# Amino acid replacements in a minibinder against a DUF465 protein

The target is a bacterial DUF465 domain-containing protein.

Target sequence: MTFFGIFYTISFTIPMDNVESTEEIYKQYQGQHATMERRIRMLLKKSYLTEAEEREIKVLKKKKLYYKDLMENLANSLKRKEKH

Starting binder sequence: DEAERLLRELRRSSREGRPDPRLIRRIASLIEEVLREAERRGDPRAFAEAALYIVLARKAIRLRGIPEDARRELERLIRRLFEAQERAVERAAQ

Backbone model:
């Protein structure tokens, strides 16, 4: 519902077949983001973290940000084309 | 620009039911060019425009009458593009 609600607004001026393809791409990025978020949460539940685990959290946080940027760029690209 | 022109031509081809093989090859060529440039730069944000080419490729895959070889090539290129993006994100996050 939340994911579909975002693309419902965008699809106001875009054909439905374009919305479907874009939704699949967005879902792929969102899946990567969610997987990383879950892994970070699991690691942070531990009472003790090794140095390797602390490094992993840093890496996962950077990767999460990259996928968030990709999702935002995709949404913004669709808005820009709609307005023009 | 190029993506918008290709979308217009793809929609016309879809209405005719017979996709132009040159259009499909052009789409594949653009995806490969995006891959080469993004891999050369190494920045995961260099793949930002790639999402539009994935949309083009997926529309081409769904066309009635698309040759099976062309469909498989486009699917392979889409997988390569996501995998290359994932590798770039991994490298950048180190």
């Amino acid at each position: 519902m939340t994911f579909f609600g975002i693309f419902y607004t965008i699809s106001f001026t875009i054909p439905m077949d374009n919305v479907e393809s874009t939704e699949e791409i967005y879902k792929q990025y969102q899946g990567q983001h969610a997987t990383m978020e879950r892994r970070i949460r699991m690691l942070l539940k531990k009472s003790y973290l090794t140095e390797a685990e602390e490094r992993e959290i840093k890496v996962l946080k950077k990767k999460k940000l990259y996928y968030k940027d990709l999702m935002e760029n995709l949404a913004n690209s669709l808005k820009r084309k709609e307005k023009h | 620009d190029e993506a918008e022109r290709l979308l217009r031509e793809l929609r016309r081809s879809s209405r005719e039911g017979r996709p132009d093989p040159r259009l499909i090859r052009r789409i594949a060529s653009l995806i490969e060019e995006v891959l080469r440039e993004a891999e050369r730069r190494g920045d995961p944000r260099a793949f930002a425009e790639a999402a539009l080419y994935i949309v083009l490729a997926r529309k081409a895959i769904r066309l009635r009458g698309i040759p099976e070889d062309a469909r498989r090539e486009l699917e392979r290129l889409i997988r390569r593009l996501f995998e290359a993006q994932e590798r770039a994100v991994e490298r950048a996050a180190q």

Every structure and effect described here comes from computer prediction, not measurement.

## p.Leu52Phe

Leu52, in the binder's third helix, rests against target Lys81. The predicted verdict on p.Leu52Phe is unchanged binding. Phenylalanine meets the same lysine, so its ring apparently adds nothing useful, and the starting design remains the parent.

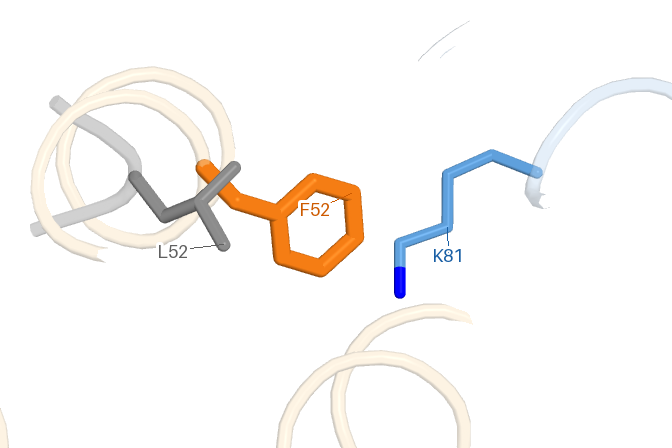
The p.Leu52Phe replacement beside target Lys81, with the old side chain gray, the new one orange and target residues blue. Dashes in these pictures mark polar contacts in a single prediction; the description keeps to bonds found in a majority of the models.

## p.Lys59Arg

Binder Lys59, also in helix 3, forms a salt bridge with target Asp17. Comparing p.Lys59Arg with the parent gives a tie in predicted binding. The binder shifts and arginine finds no lasting partner, which suggests the bridge is dispensable. Lysine stays.

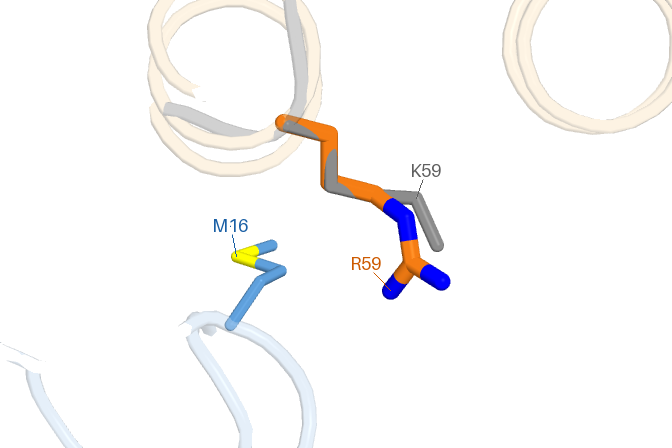
The p.Lys59Arg replacement near target Met16, with the old binder laid onto the new pose.

## p.Phe82Leu

Phe82, in binder helix 4, lies against target Ile25, Gln28 and Tyr29. Following p.Phe82Leu, the complex is predicted to be about equally stable. In a shifted pose, leucine meets target Phe12 and Met16, while binder Arg62 reaches target Glu20 and binder Val55 leaves target Ser21. One set of contacts seems to substitute for another, and the parent stands.

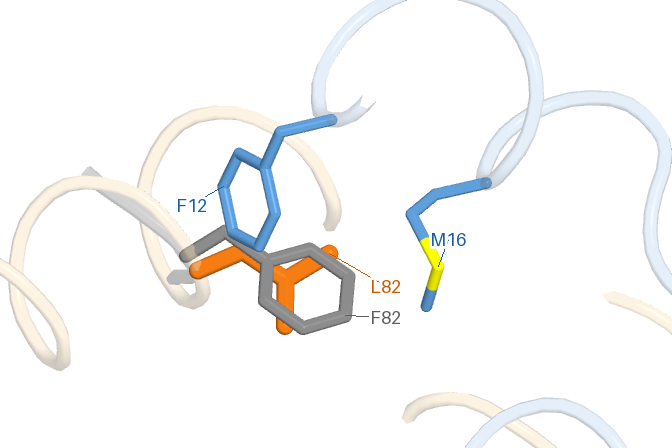
The p.Phe82Leu replacement with target Phe12 and Met16, the old binder laid onto the new pose.

## p.Glu90Trp

Binder Glu90, in helix 4, lies along target Lys63 and pairs with its charge. The computed verdict on p.Glu90Trp is reduced binding. The mutant cannot be placed reliably on the target and is dropped. Losing the salt bridge, adding a bulky ring, or both could be responsible.

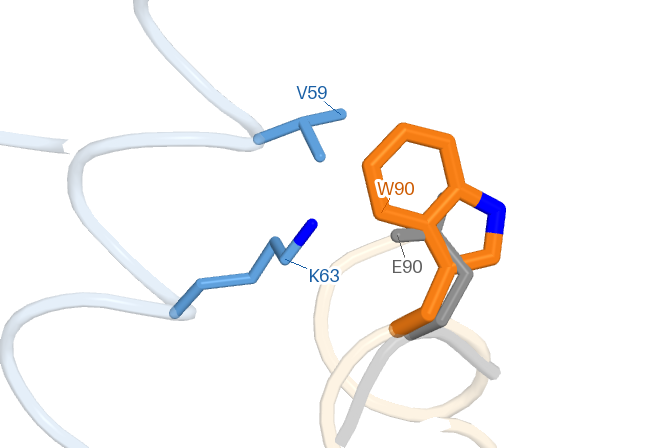
The p.Glu90Trp replacement near target Val59 and Lys63, with the mutant laid onto the parent's pose.

## p.Gln85Phe/p.Glu90Lys

This mutant alters both Glu90, the partner of target Lys63, and binder Gln85, which hydrogen-bonds to target Tyr29 and touches target Leu70. Against the parent, the predicted advantage goes to the parent, which is kept. No dependable binding arrangement emerges. Phenylalanine cannot make the hydrogen bond and lysine would face a like charge, but their effects cannot be separated.

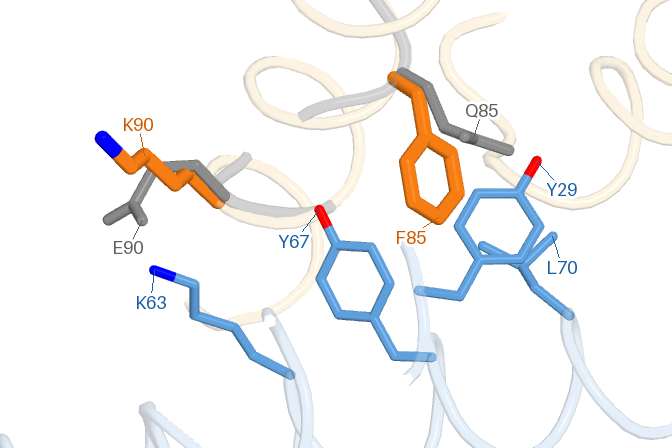
The p.Gln85Phe/p.Glu90Lys mutant laid onto the parent's pose, with target Tyr29, Lys63, Tyr67 and Leu70.

## p.Phe82Trp

Binder Phe82 still occupies the patch formed by target Ile25, Gln28 and Tyr29. Following p.Phe82Trp, the modelled complex is more stable, and this mutant becomes the parent. Tryptophan touches the same residues, probably covering them more fully than phenylalanine, whereas the smaller leucine settled elsewhere. Binder Arg45 also rests against target Asp69, while binder Arg62 loses its salt bridge to target Glu24.

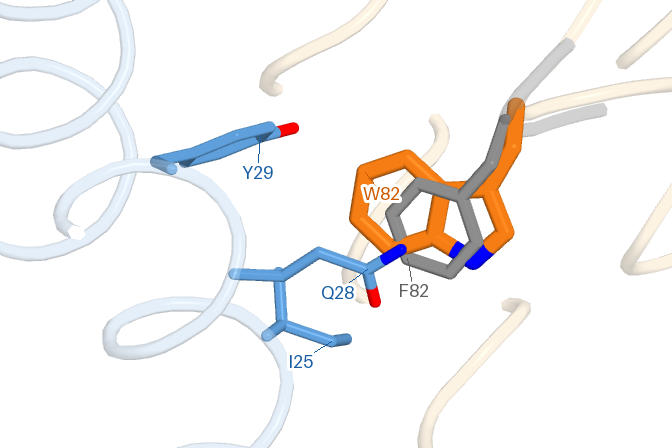
The p.Phe82Trp replacement with target Ile25, Gln28 and Tyr29.

## p.Ala93Asp

Ala93, at the end of binder helix 4, touches target Lys63. The predicted verdict on p.Ala93Asp is greatly reduced binding. The mutant's position on the target becomes uncertain, and alanine stays. An acid beside a lysine looks attractive, but a snug site may lack room for a carboxylate and the water it needs.

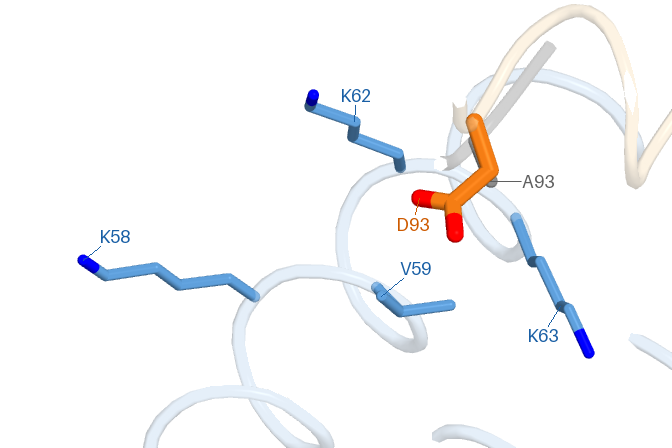
The p.Ala93Asp mutant laid onto the parent's pose, with target Lys58, Val59, Lys62 and Lys63.

## p.Pro19Ile/p.Ser29Glu/p.Ile66Phe

Binder Pro19 and Ile66 lie in loops and Ser29 in helix 2, none in steady contact with the target. Set against the parent, the triple mutant has the advantage in predicted binding, and all three replacements are carried forward. The new residues also stay clear of the target. Binder Ala51 gains target Leu74, while binder Arg45 stops resting against target Asp69. These contacts do not explain the gain, and no single replacement can be credited.

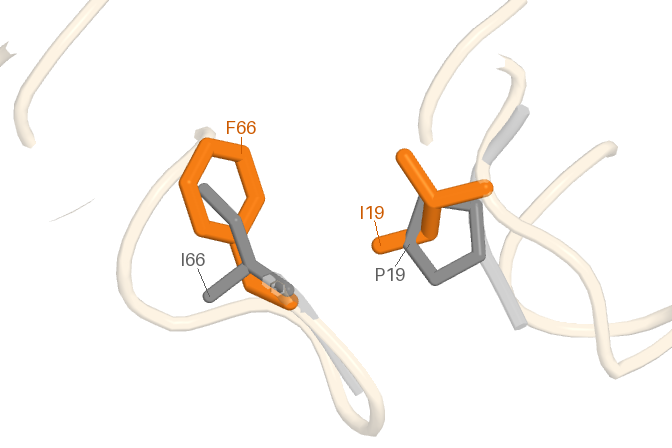
The p.Pro19Ile and p.Ile66Phe replacements, with the old binder laid onto the new pose and no target residue close enough to draw.

## p.Val55Ile

Val55, in binder helix 3, now sits against target Glu20, Ser21 and Thr22. Following p.Val55Ile, the complex is predicted to be less stable, so valine stays. Isoleucine trades target Glu20 for Ile25 as the pose shifts. Binder Arg58 leaves target Val19 and pairs with target Glu24, binder Ala93 gains target Val59, and binder Arg62 loses its bridge to target Glu20. One extra carbon may be enough to disturb a close fit.

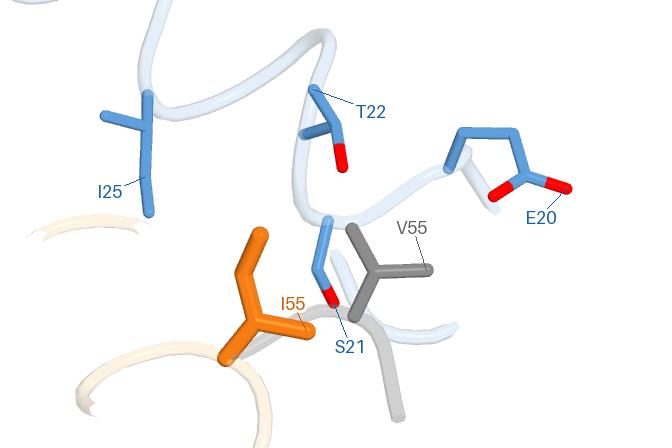
The p.Val55Ile replacement with target Glu20, Ser21, Thr22 and Ile25.

## p.Arg58Glu/p.Val89Asn

Arg58, in binder helix 3, hydrogen-bonds to the backbone of target Asp17 and touches target Val19. Val89, in helix 4, nestles among target Lys63, Tyr66 and Tyr67. The computed verdict on the pair is sharply reduced binding. The mutant has no trustworthy placement and is set aside. Glutamate could be repelled by the acidic target loop, and polar asparagine may suit the tyrosine rings poorly; either could account for the loss.

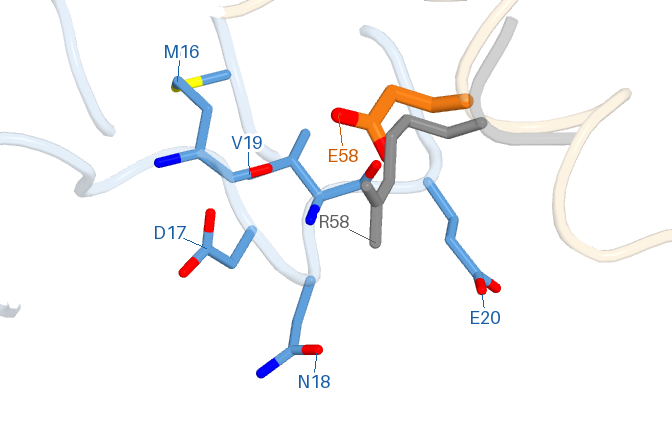
The p.Arg58Glu replacement near target Met16 through Glu20, with the mutant laid onto the parent's pose.

## p.Arg62Met

Arg62, in binder helix 3, lies against target Glu20 and forms a salt bridge with it. Between p.Arg62Met and the parent, predicted binding favors the parent, which is retained. The pose shifts and methionine holds no steady contact, suggesting that a long side chain needs the positive charge to engage this loop.

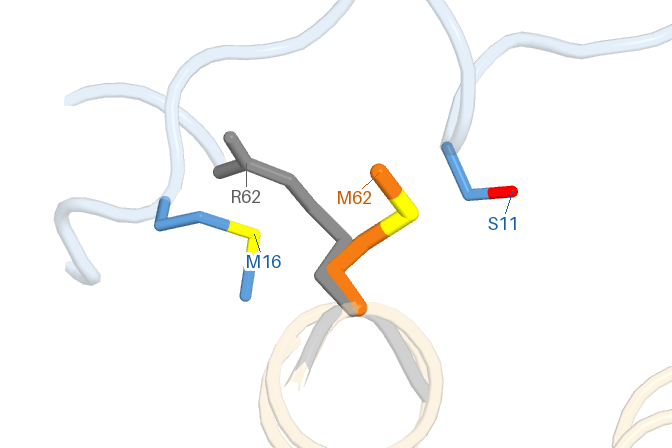
The p.Arg62Met replacement near target Ser11 and Met16, with the old binder laid onto the new pose.

## p.Arg58Ala

Here binder Arg58, with its contacts to target Asp17 and Val19, is replaced alone. Following p.Arg58Ala, the modelled complex is more stable, and the mutant becomes the parent. Alanine makes no steady contact, but the binder resettles. Its Gly42 gains a backbone hydrogen bond to target Tyr66, and its Pro44 meets target Asp69 and Leu70. Binder Ala51, Ile54 and Gln85 lose target Leu74, Ile25 and Leu70, respectively. Removing the long side chain may permit a better overall seating.

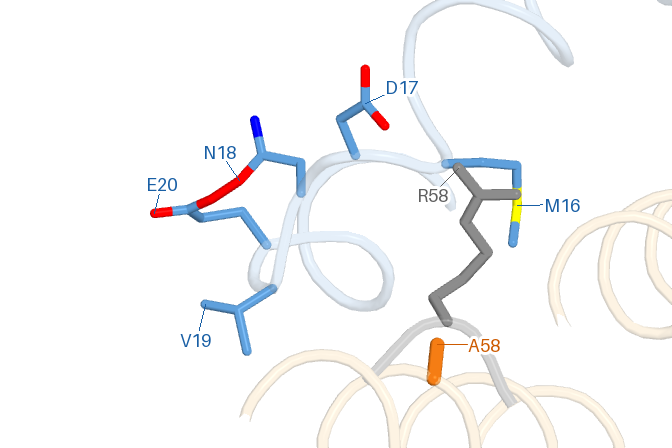
The p.Arg58Ala replacement with target Met16 through Glu20.

## p.Lys59Gln/p.Leu81Phe

In the current parent, neither binder Lys59 nor Leu81, in helix 4, holds a steady target contact. The predicted verdict on the pair is improved binding, and both are carried forward. Gln59 hydrogen-bonds to the backbone of target Glu20, and Phe81 grazes target Tyr29. Binder Trp82 and Gln85 regain target Ile25 and Leu70, while binder Ala51 and Glu75 lose target Ile25 and Met16. The hydrogen bond plausibly helps, but neither replacement is tested alone.

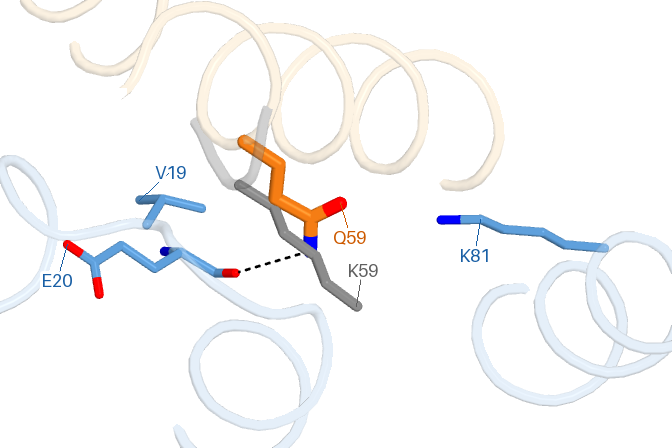
The p.Lys59Gln replacement with target Val19, Glu20 and Lys81.

## p.Ala58Tyr/p.Val89Tyr

Binder Ala58 only brushes target Val19, while binder Val89 remains among target Lys63, Tyr66 and Tyr67. In predicted binding, the parent beats this mutant by a wide margin and is kept. The model cannot settle on a placement. A large ring could crowd either site, and since these positions again change together, the cause remains ambiguous.

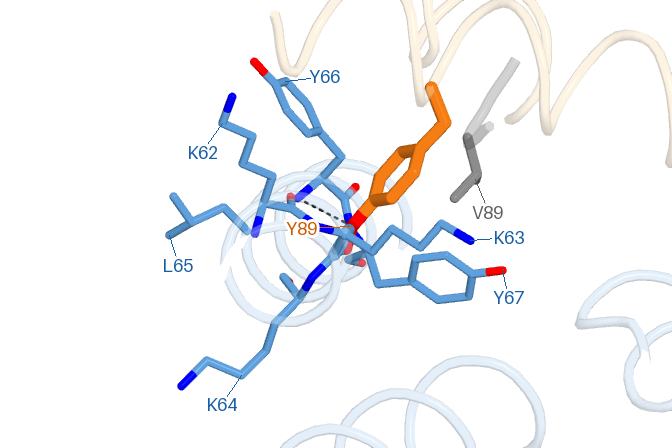
The p.Val89Tyr replacement with target Lys62 through Tyr67.

## p.Ala70Leu

Ala70, in binder helix 4, has no steady target contact. Following p.Ala70Leu, the complex is predicted to be less stable, so alanine stays. Leucine makes no lasting contact either, yet the pose shifts. Binder Arg45 pairs with target Asp69 and binder Ala51 meets target Ile25, but the Gly42 hydrogen bond and Pro44's contacts with target Asp69 and Leu70 disappear. The extra bulk may act through the binder's own fold.

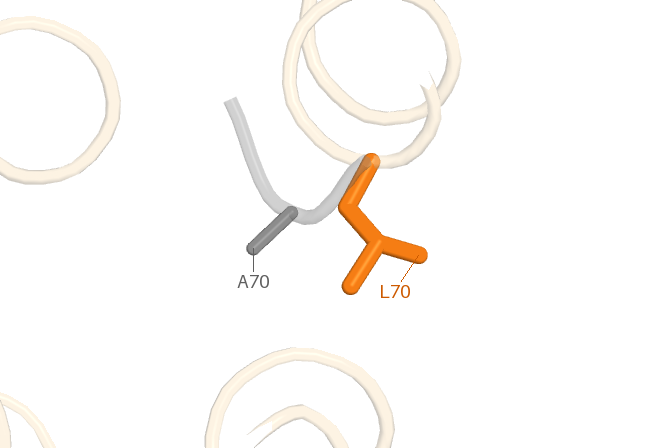
The p.Ala70Leu replacement, with no target residue close enough to draw.

## p.Val34Ala

Val34, in binder helix 2, also lacks a steady target contact. The computed verdict on p.Val34Ala is improved binding, making this mutant the parent. Alanine stays off the interface, but binder Arg45 gains target Asn73 and binder Ala51 regains target Ile25, while binder Ile78 leaves target Val19. Alanine favors helices and may subtly adjust how the binder's helices fit together.

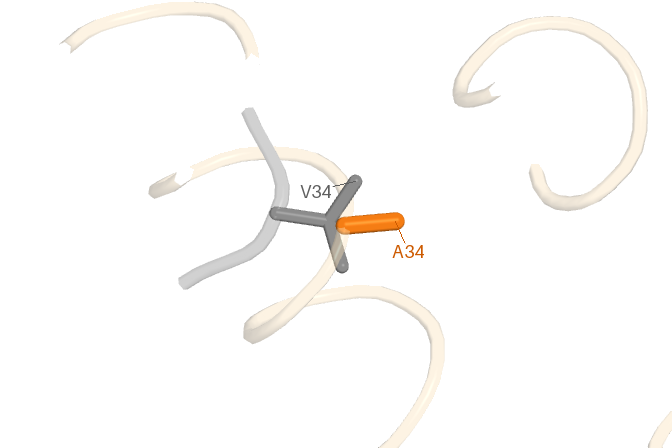
The p.Val34Ala replacement, with no target residue close enough to draw.

## p.Phe47Met/p.Ala93Ser

Phe47, in binder helix 3, lightly brushes target Tyr66 and Leu70, and binder Ala93 sits against target Val59 and Lys63. This mutant and the parent tie in predicted binding, so neither replacement is kept. Met47 rests on target Leu70, Ser93 keeps alanine's partners, and binder Glu49 gains a salt bridge to target Arg80. Small, neutral serine seems to fit where aspartate did not.

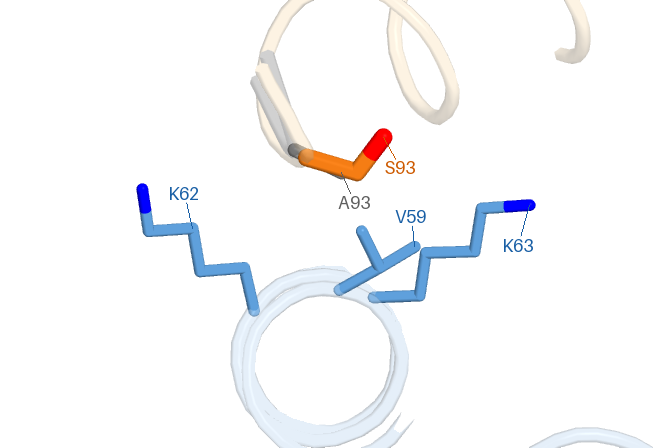
The p.Ala93Ser replacement with target Val59, Lys62 and Lys63.

## p.Ile61Trp

Ile61, in binder helix 3, makes no steady contact with the target. Following p.Ile61Trp, the modelled complex is much less stable, and isoleucine stays. Tryptophan only skims target Met16. Binder Arg45 engages target Tyr66 and Asp69, but the same Gly42 and Pro44 contacts vanish as with p.Ala70Leu. The large ring may unsettle the binder's seating from a distance.

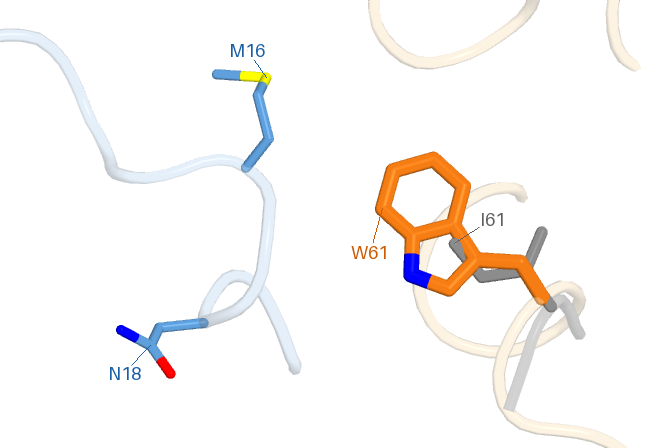
The p.Ile61Trp replacement with target Met16 and Asn18.

## The resulting design

The best design carries p.Pro19Ile/p.Ser29Glu/p.Val34Ala/p.Arg58Ala/p.Lys59Gln/p.Ile66Phe/p.Leu81Phe/p.Phe82Trp. It is predicted to bind far better than the starting design, with a confidently modelled interface.

Final binder sequence: DEAERLLRELRRSSREGRIDPRLIRRIAELIEEALREAERRGDPRAFAEAALYIVLAAQAIRLRGFPEDARRELERLIRRFWEAQERAVERAAQ

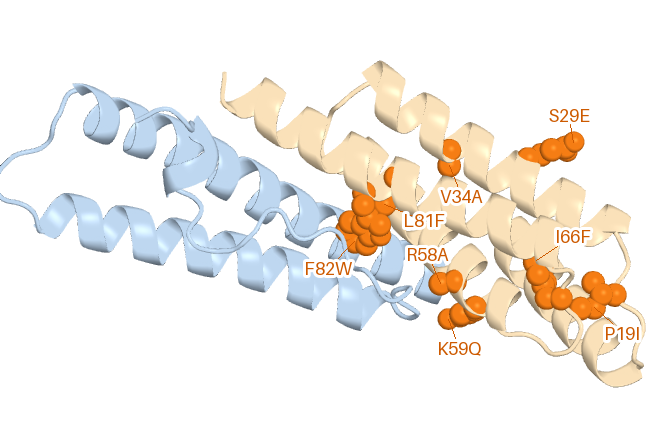
The whole final complex, with the target pale blue, the binder pale orange and side chains that differ from the start as orange spheres.

## What the target wants from a binder

The predictions favor an interface carried mainly by binder helices 3 and 4. Position 82 does best with a large aromatic side chain, and in the final model tryptophan covers target Ile14, Pro15, Val19 and Ile25. Near target Glu20 and Ser21, the preferred combination is compact valine at 55, alanine at 58, a hydrogen-bonding glutamine at 59 and positively charged arginine at 62.

Further along helix 4, the models favor an acid at 90 for target Lys63 and a small, neutral residue at 93. Binder Gln85, bonded to target Tyr29, and Val89, against target Tyr66 and Tyr67, look worth keeping, although neither is replaced alone. So do the contacts of binder Gly42 and Pro44 around target Tyr66, Asp69 and Leu70.

The predictions argue against extra bulk at binder positions 55, 61 and 70, aspartate at 93, and uncharged replacements such as methionine at 62 or tryptophan at 90. Positions outside the interface also deserve attention, since they can move predicted binding in either direction.